Q: A tryptophan stands out on a strand of this binding site. What is the target, and which binder do we start from?

A: The target is a putative transcriptional regulator, possibly just one domain of it, and the binder is a helical minibinder of 85 residues. All structures and effects here come from structure prediction, with no binding measured.

Q: So this is the target: MEIRTATEIGKCLSNQTRMQILEWLKEPEKNFPPHETLEHFNDGVCVTYIQEKAGLSQSTISTYLTNMEKCGLLISTRHGKWSYLKRNEEVIKQFTDFIS

And this is the starting binder: GGKKMTEEEREKAIDELFEKIYNNKRLKEAFKYYGNNLALALEKNDEEKAEKVFDELIEEYKDADEELKKAFEELREEAREILSN

The two are predicted to dock like this:
């Protein structure tokens, strides 16, 4: 991992809510209700559920999730019209290895 | 149009709207984190929620070029037609 990439991740994680989103996504089945339209969490959690748990406006959650995806912390997947987000475990491991 | 739709016609119109969004690179990017709320609003026939999605999206993209802004307004009108039933 390059120092510039690690710096962008650090900037993204300097926000308590963005850090909390990563923590919730460690255990989706514990932290979120079952999906109605996709019977598993293998591709992550529906964006609407993340917004509801965070208690944030649509524009604020959009900014936060965009930042987290751009810096590489999250992966988005789409099934039909629905978007789902999961942790990018490879990038998270590379970041923790870099700073350890 | 402003004509009443069957539930099947409404579902097809919603699917076609999202196909239009997700087959366009700029629209796909813009709706990445707005699309779930729009989909929910259209499926629940929630006019207020759908308008709020477009209001917030258009404000976020207020500095975008006229082509993209025009596309947002066209999509808003299509959504309104779905919700008018």
């Amino acid at each position: 991992m390059e120092i510039r990439t690690a710096t962008e991740i650090g900037k993204c994680l300097s926000n308590q809510t963005r850090m909390q989103i990563l923590e919730w996504l460690k255990e989706p089945e514990k932290n979120f209700p079952p999906h109605e339209t996709l019977e598993h969490f293998n591709d992550g959690v529906c964006v609407t559920y993340i917004q509801e748990k965070a208690g944030l406006s649509q524009s604020t959650i959009s900014t936060y999730l965009t930042n987290m995806e751009k810096c590489g912390l999250l992966i988005s997947t789409r099934h039909g019209k629905w978007s789902y987000l999961k942790r990018n475990e490879e990038v998270i491991k590379q970041f923790t290895d870099f700073i350890s | 149009g402003g004509k009443k739709m069957t539930e099947e016609e409404r579902e097809k119109a919603i699917d076609e709207l999202f196909e239009k969004i997700y087959n366009n690179k700029r629209l796909k990017e813009a709706f990445k984190y707005y699309g779930n709320n729009l989909a929910l609003a259209l499926e629940k026939n929630d006019e207020e929620k759908a308008e709020k999605v477009f209001d917030e999206l258009i404000e976020e993209y207020k500095d975008a070029d006229e082509e993209l802004k025009k596309a947002f307004e066209e999509l808003r009108e299509e959504a309104r037609e779905i919700l008018s039933n």

Each mutant is compared with the parent sequence, the best binder up to that point. What does N37T do?

A: Binder N37, on helix 2, hydrogen-bonds to target Q51 and Q58. With threonine, predicted affinity is about unchanged, so the mutation is not kept. T37 bonds to the same glutamines, which probably makes the two side chains interchangeable.

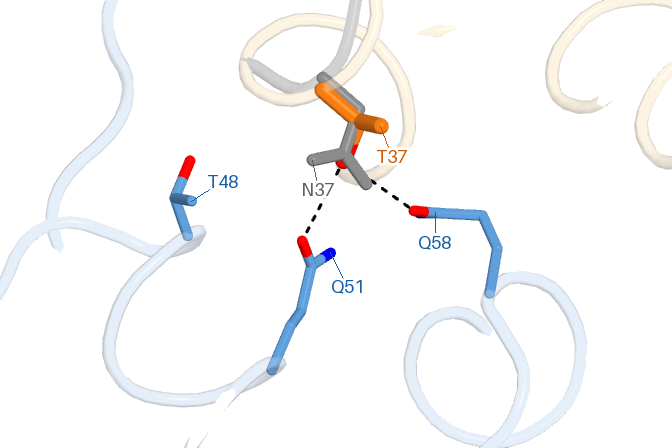
N37T beside target T48, Q51 and Q58, with the old side chain gray, the new one orange and target residues blue. Here and below, any dashes link polar atoms that lie close in one sampled model; the text goes by what most predictions agree on, which may be fewer bonds.

Q: What about Y22V, on helix 1?

A: The tyrosine rests against target R78 and K81. The predicted effect is negative. The mutant cannot be placed reliably, but valine may be too short to reach those long side chains.

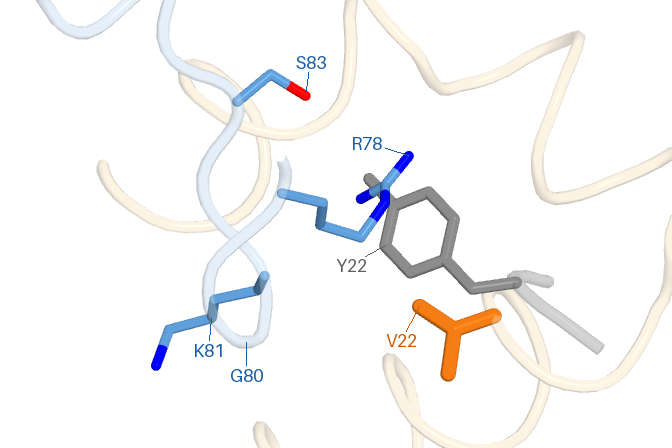
Y22V near target R78, G80, K81 and S83.

Q: And N37F?

A: This replaces the asparagine bonded to target Q51 and Q58 with an aromatic ring. Predicted affinity rises sharply, and the mutant becomes the parent sequence. F37 lies against both glutamines and reaches target V47, T48 and I61. Covering that partly nonpolar surface seems worth more than the hydrogen bonds.

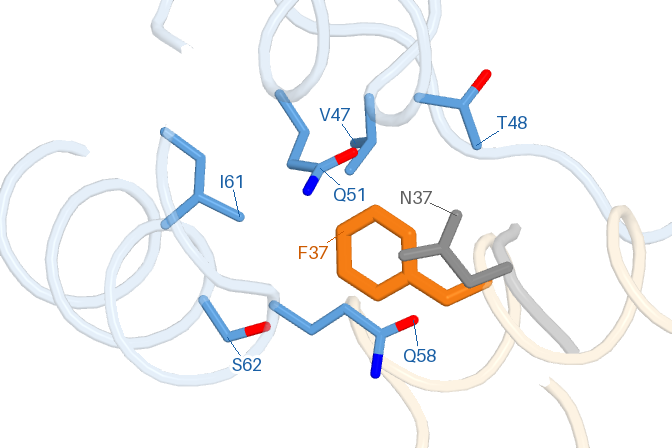
N37F among target V47, T48, Q51, Q58 and I61.

Q: How do Y33F and E47K fare together?

A: Binder Y33, on helix 2, touches target V47, S62, L65, T66 and L85 and hydrogen-bonds to E69. Binder E47, on helix 3, has no stable contact. The pair gives a better predicted binder, and both are carried forward. F33 loses target S62 and E69 but keeps the rest, while binder K47 stays off the interface. The largely hydrophobic patch may prefer a ring without a hydroxyl, though neither mutation can be credited alone.

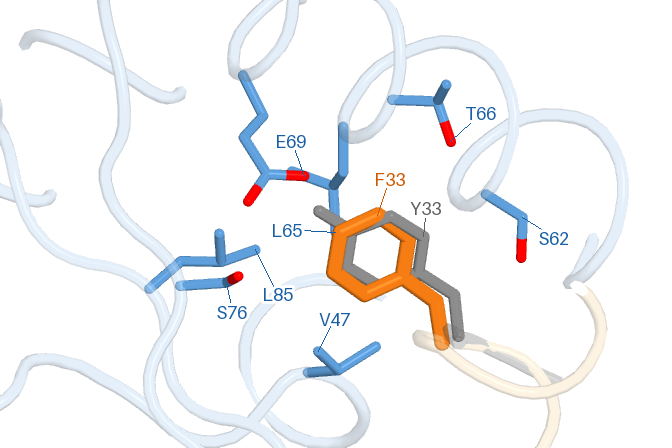
Y33F with target V47, L65, T66, E69 and L85.

Q: What happens with N36L?

A: Binder N36, on helix 2, sits against target V47, W82 and S83, hydrogen-bonding to the S83 backbone. Predicted affinity falls steeply. No dependable pose emerges, but leucine cannot form that bond and may crowd the strand.

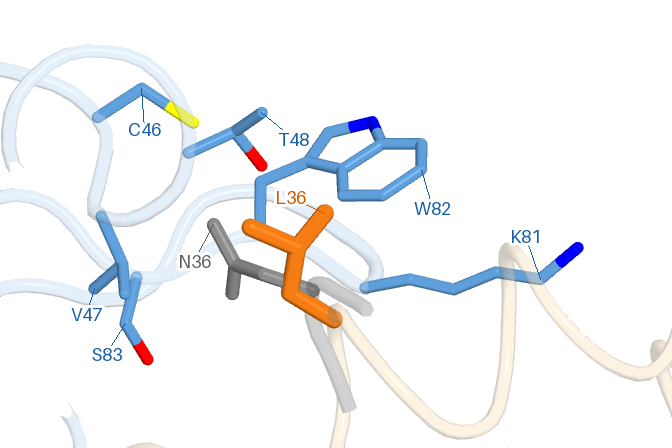
N36L beside target V47, W82 and S83.

Q: Does F33L change anything?

A: The ring covers target V47, L65, T66 and L85. This mutant is a much poorer predicted binder. Leucine reaches only L65 and T66, suggesting that a hydrophobic side chain must also span the patch.

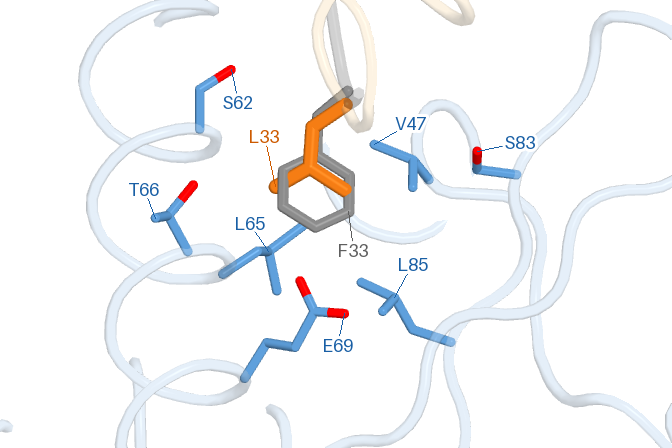
F33L facing target V47, L65, T66 and L85.

Q: Suppose N36R is combined with A39L?

A: Binder N36 bonds to the target's S83 backbone, and A39, a helical turn along, touches target K81 and W82. The predicted effect is strongly negative. With no trustworthy pose, crowding by the larger side chains is only a guess, and either could be responsible.

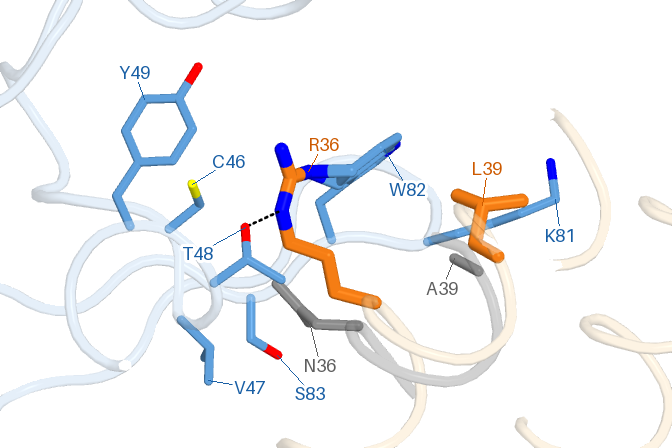
N36R and A39L near target V47, K81, W82 and S83.

Q: What comes of Y34W?

A: In the parent sequence, this helix 2 tyrosine touches target S62. Predicted affinity holds roughly level, and tyrosine stays. W34 spreads over target Q58, S59 and S62, but binder F37 loses target I61 and binder E56 loses its bond to Q58, so gains and losses may cancel.

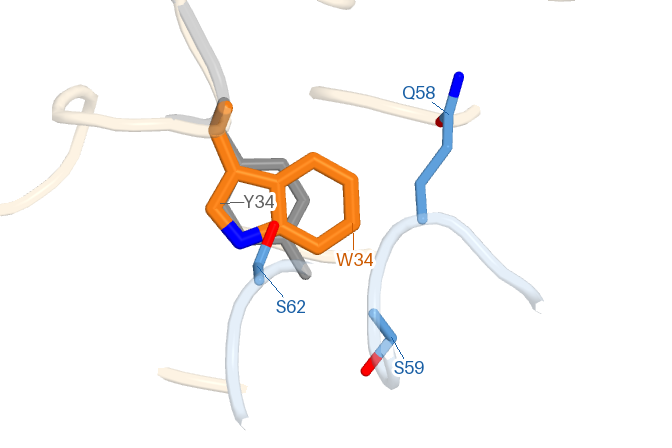
Y34W alongside target Q58, S59 and S62.

Q: And N36S?

A: The asparagine contacts target V47, W82 and S83, including the S83 backbone. Predicted affinity rises, and S36 joins the parent sequence. Serine keeps just the backbone hydrogen bond. Binder F33 now reaches target S83, although binder E43 loses its salt bridge to target K81. A smaller polar residue plausibly lets the helix settle against the strand.

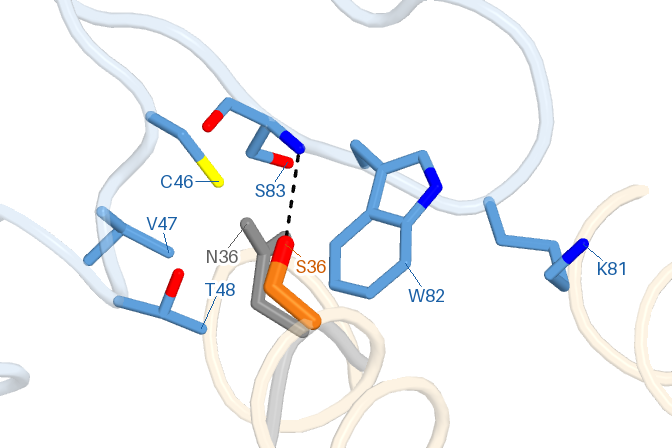
N36S next to target V47, W82 and S83.

Q: What does F37T do in this parent sequence?

A: The phenylalanine covers target V47, T48, Q51, Q58 and I61. There is a large fall in predicted affinity. Threonine hydrogen-bonds to the glutamines but leaves V47, T48 and I61, and the polar bonds apparently cannot replace that packing.

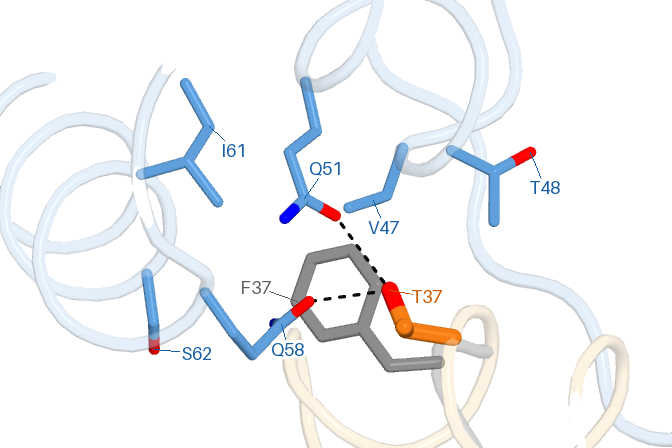
F37T among target V47, T48, Q51, Q58 and I61.

Q: How about F37K with I82V?

A: Binder F37 occupies that same patch, while binder I82, on helix 4, makes no lasting contact. Together the mutations give a far poorer predicted binder. K37 only grazes target T48, Q51 and Q58, and binder V82 remains uninvolved. Losing the ring is the likelier cause, though the pair does not isolate it.

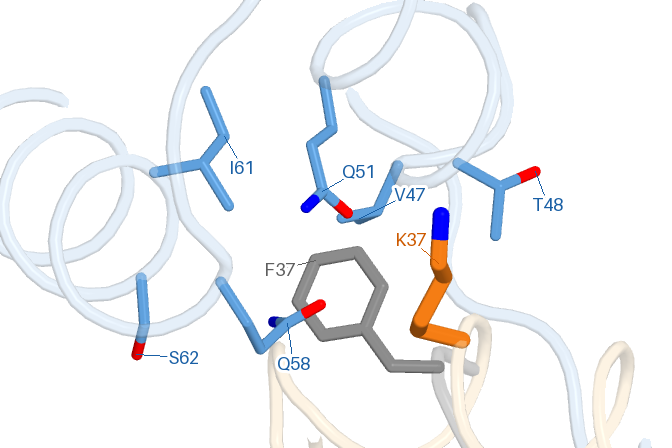
F37K near target T48, Q51 and Q58.

Q: And F37S?

A: Again the mutation removes the ring lying across target V47, T48, I61 and the glutamines. Its predicted effect is negative. Serine only hydrogen-bonds to Q51 and Q58, presumably leaving the patch uncovered. The contacts do not explain why it costs less than threonine.

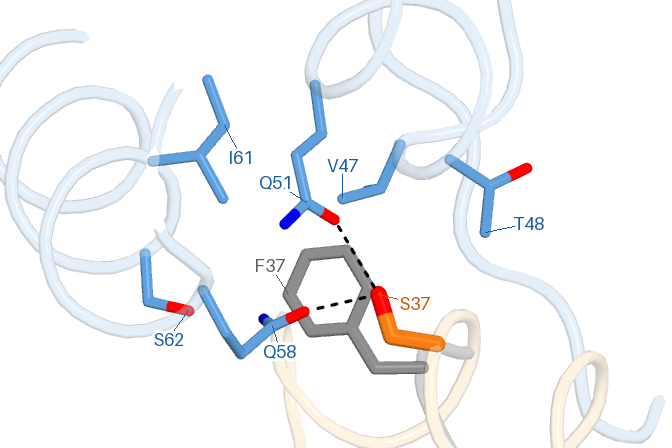
F37S with target V47, T48, Q51, Q58 and I61.

Q: What follows from Y22E plus K32L?

A: Binder Y22 leans on target R78 and K81 and bonds to the K81 backbone. Binder K32, on helix 2, forms a salt bridge with target E69, and its backbone bonds to target S83. Predicted affinity falls. E22 trades the tyrosine's contacts for a salt bridge to R78, and L32 retains only the backbone bond. Either the lost ring or the lost E69 pairing could account for it.

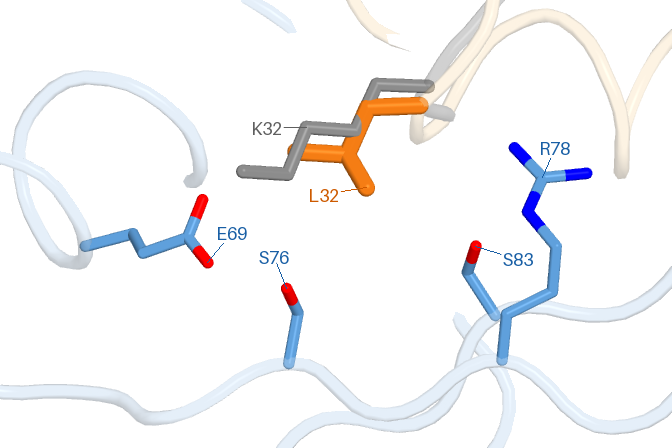
K32L beside target E69, S76, R78 and S83.

Q: And F33Q together with E56F?

A: Binder F33 contacts target V47, L65, T66, S76, S83 and L85, while binder E56, on helix 3, bonds to the target's S59 backbone. The result is a much poorer predicted binder. Q33 touches only target V47 and S62, and F56 rests on S59. Emptying the hydrophobic patch probably matters most, but E56F may contribute.

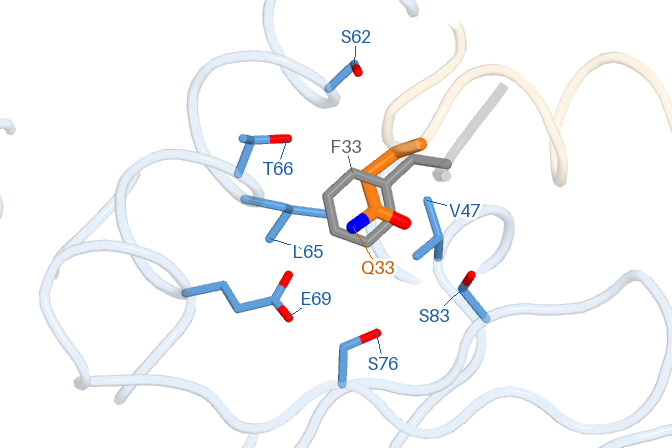
F33Q facing target V47, S62, L65 and T66.

Q: How does F37R compare?

A: The parent's ring spans target V47, T48, Q51, Q58 and I61. Predicted affinity falls a long way. Arginine lies along the glutamines and hydrogen-bonds to them and to target S62, yet misses V47, T48 and I61. Length and polar bonding seem a poor substitute for nonpolar cover.

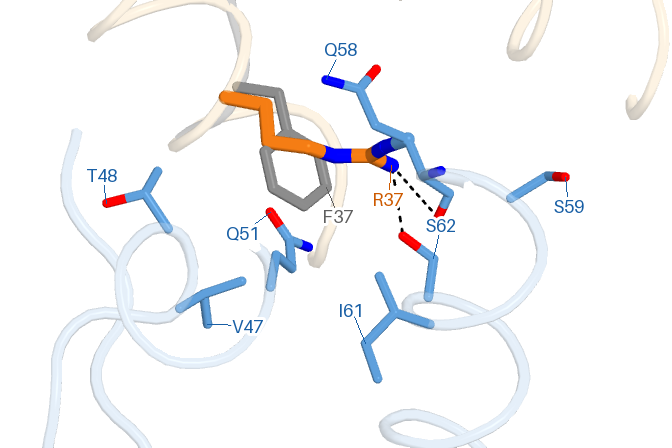
F37R among target V47, Q51, Q58, I61 and S62.

Q: What about D15T?

A: Binder D15, on helix 1, only brushes target K81 in this parent sequence. The predicted effect is about neutral, and aspartate stays. T15 has no persistent contact, so the position probably contributes little.

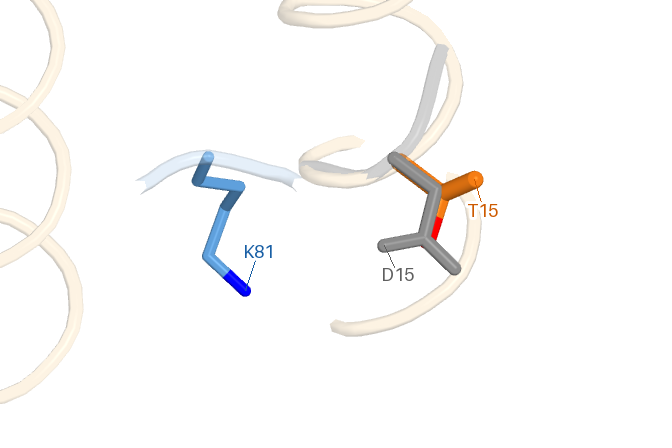
D15T near target K81.

Q: Which design is best overall?

A: The one carrying Y33F, N36S, N37F and E47K. It is a far better predicted binder than the start, with a confidently modelled interface.

Its sequence is: GGKKMTEEEREKAIDELFEKIYNNKRLKEAFKFYGSFLALALEKNDKEKAEKVFDELIEEYKDADEELKKAFEELREEAREILSN

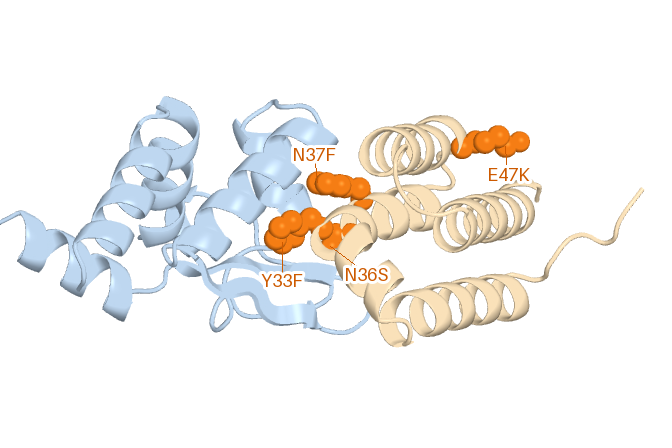
The final complex, with the target pale blue, the binder pale orange and side chains that differ from the start as orange spheres.

Q: So what does this target want from a binder?

A: The predictions favor a helix presenting two phenylalanines: F33 over target V47, L65, T66 and L85, and F37 over target V47, T48, I61 and the neighboring glutamines. Between them, they favor a small polar residue at binder position 36 that bonds to the target's S83 backbone. Binder Y22 supports this core against target R78 and K81. Binder A39 and L40 meet target W82, and binder K32 pairs with target E69, though their separate worth is untested. Binder positions 15 and 34 each tolerate the one mutation tried.

The predictions argue against polar or charged residues at 37, even when they add hydrogen bonds, and against bulky residues at 36 or giving up the rings at 33 and 22.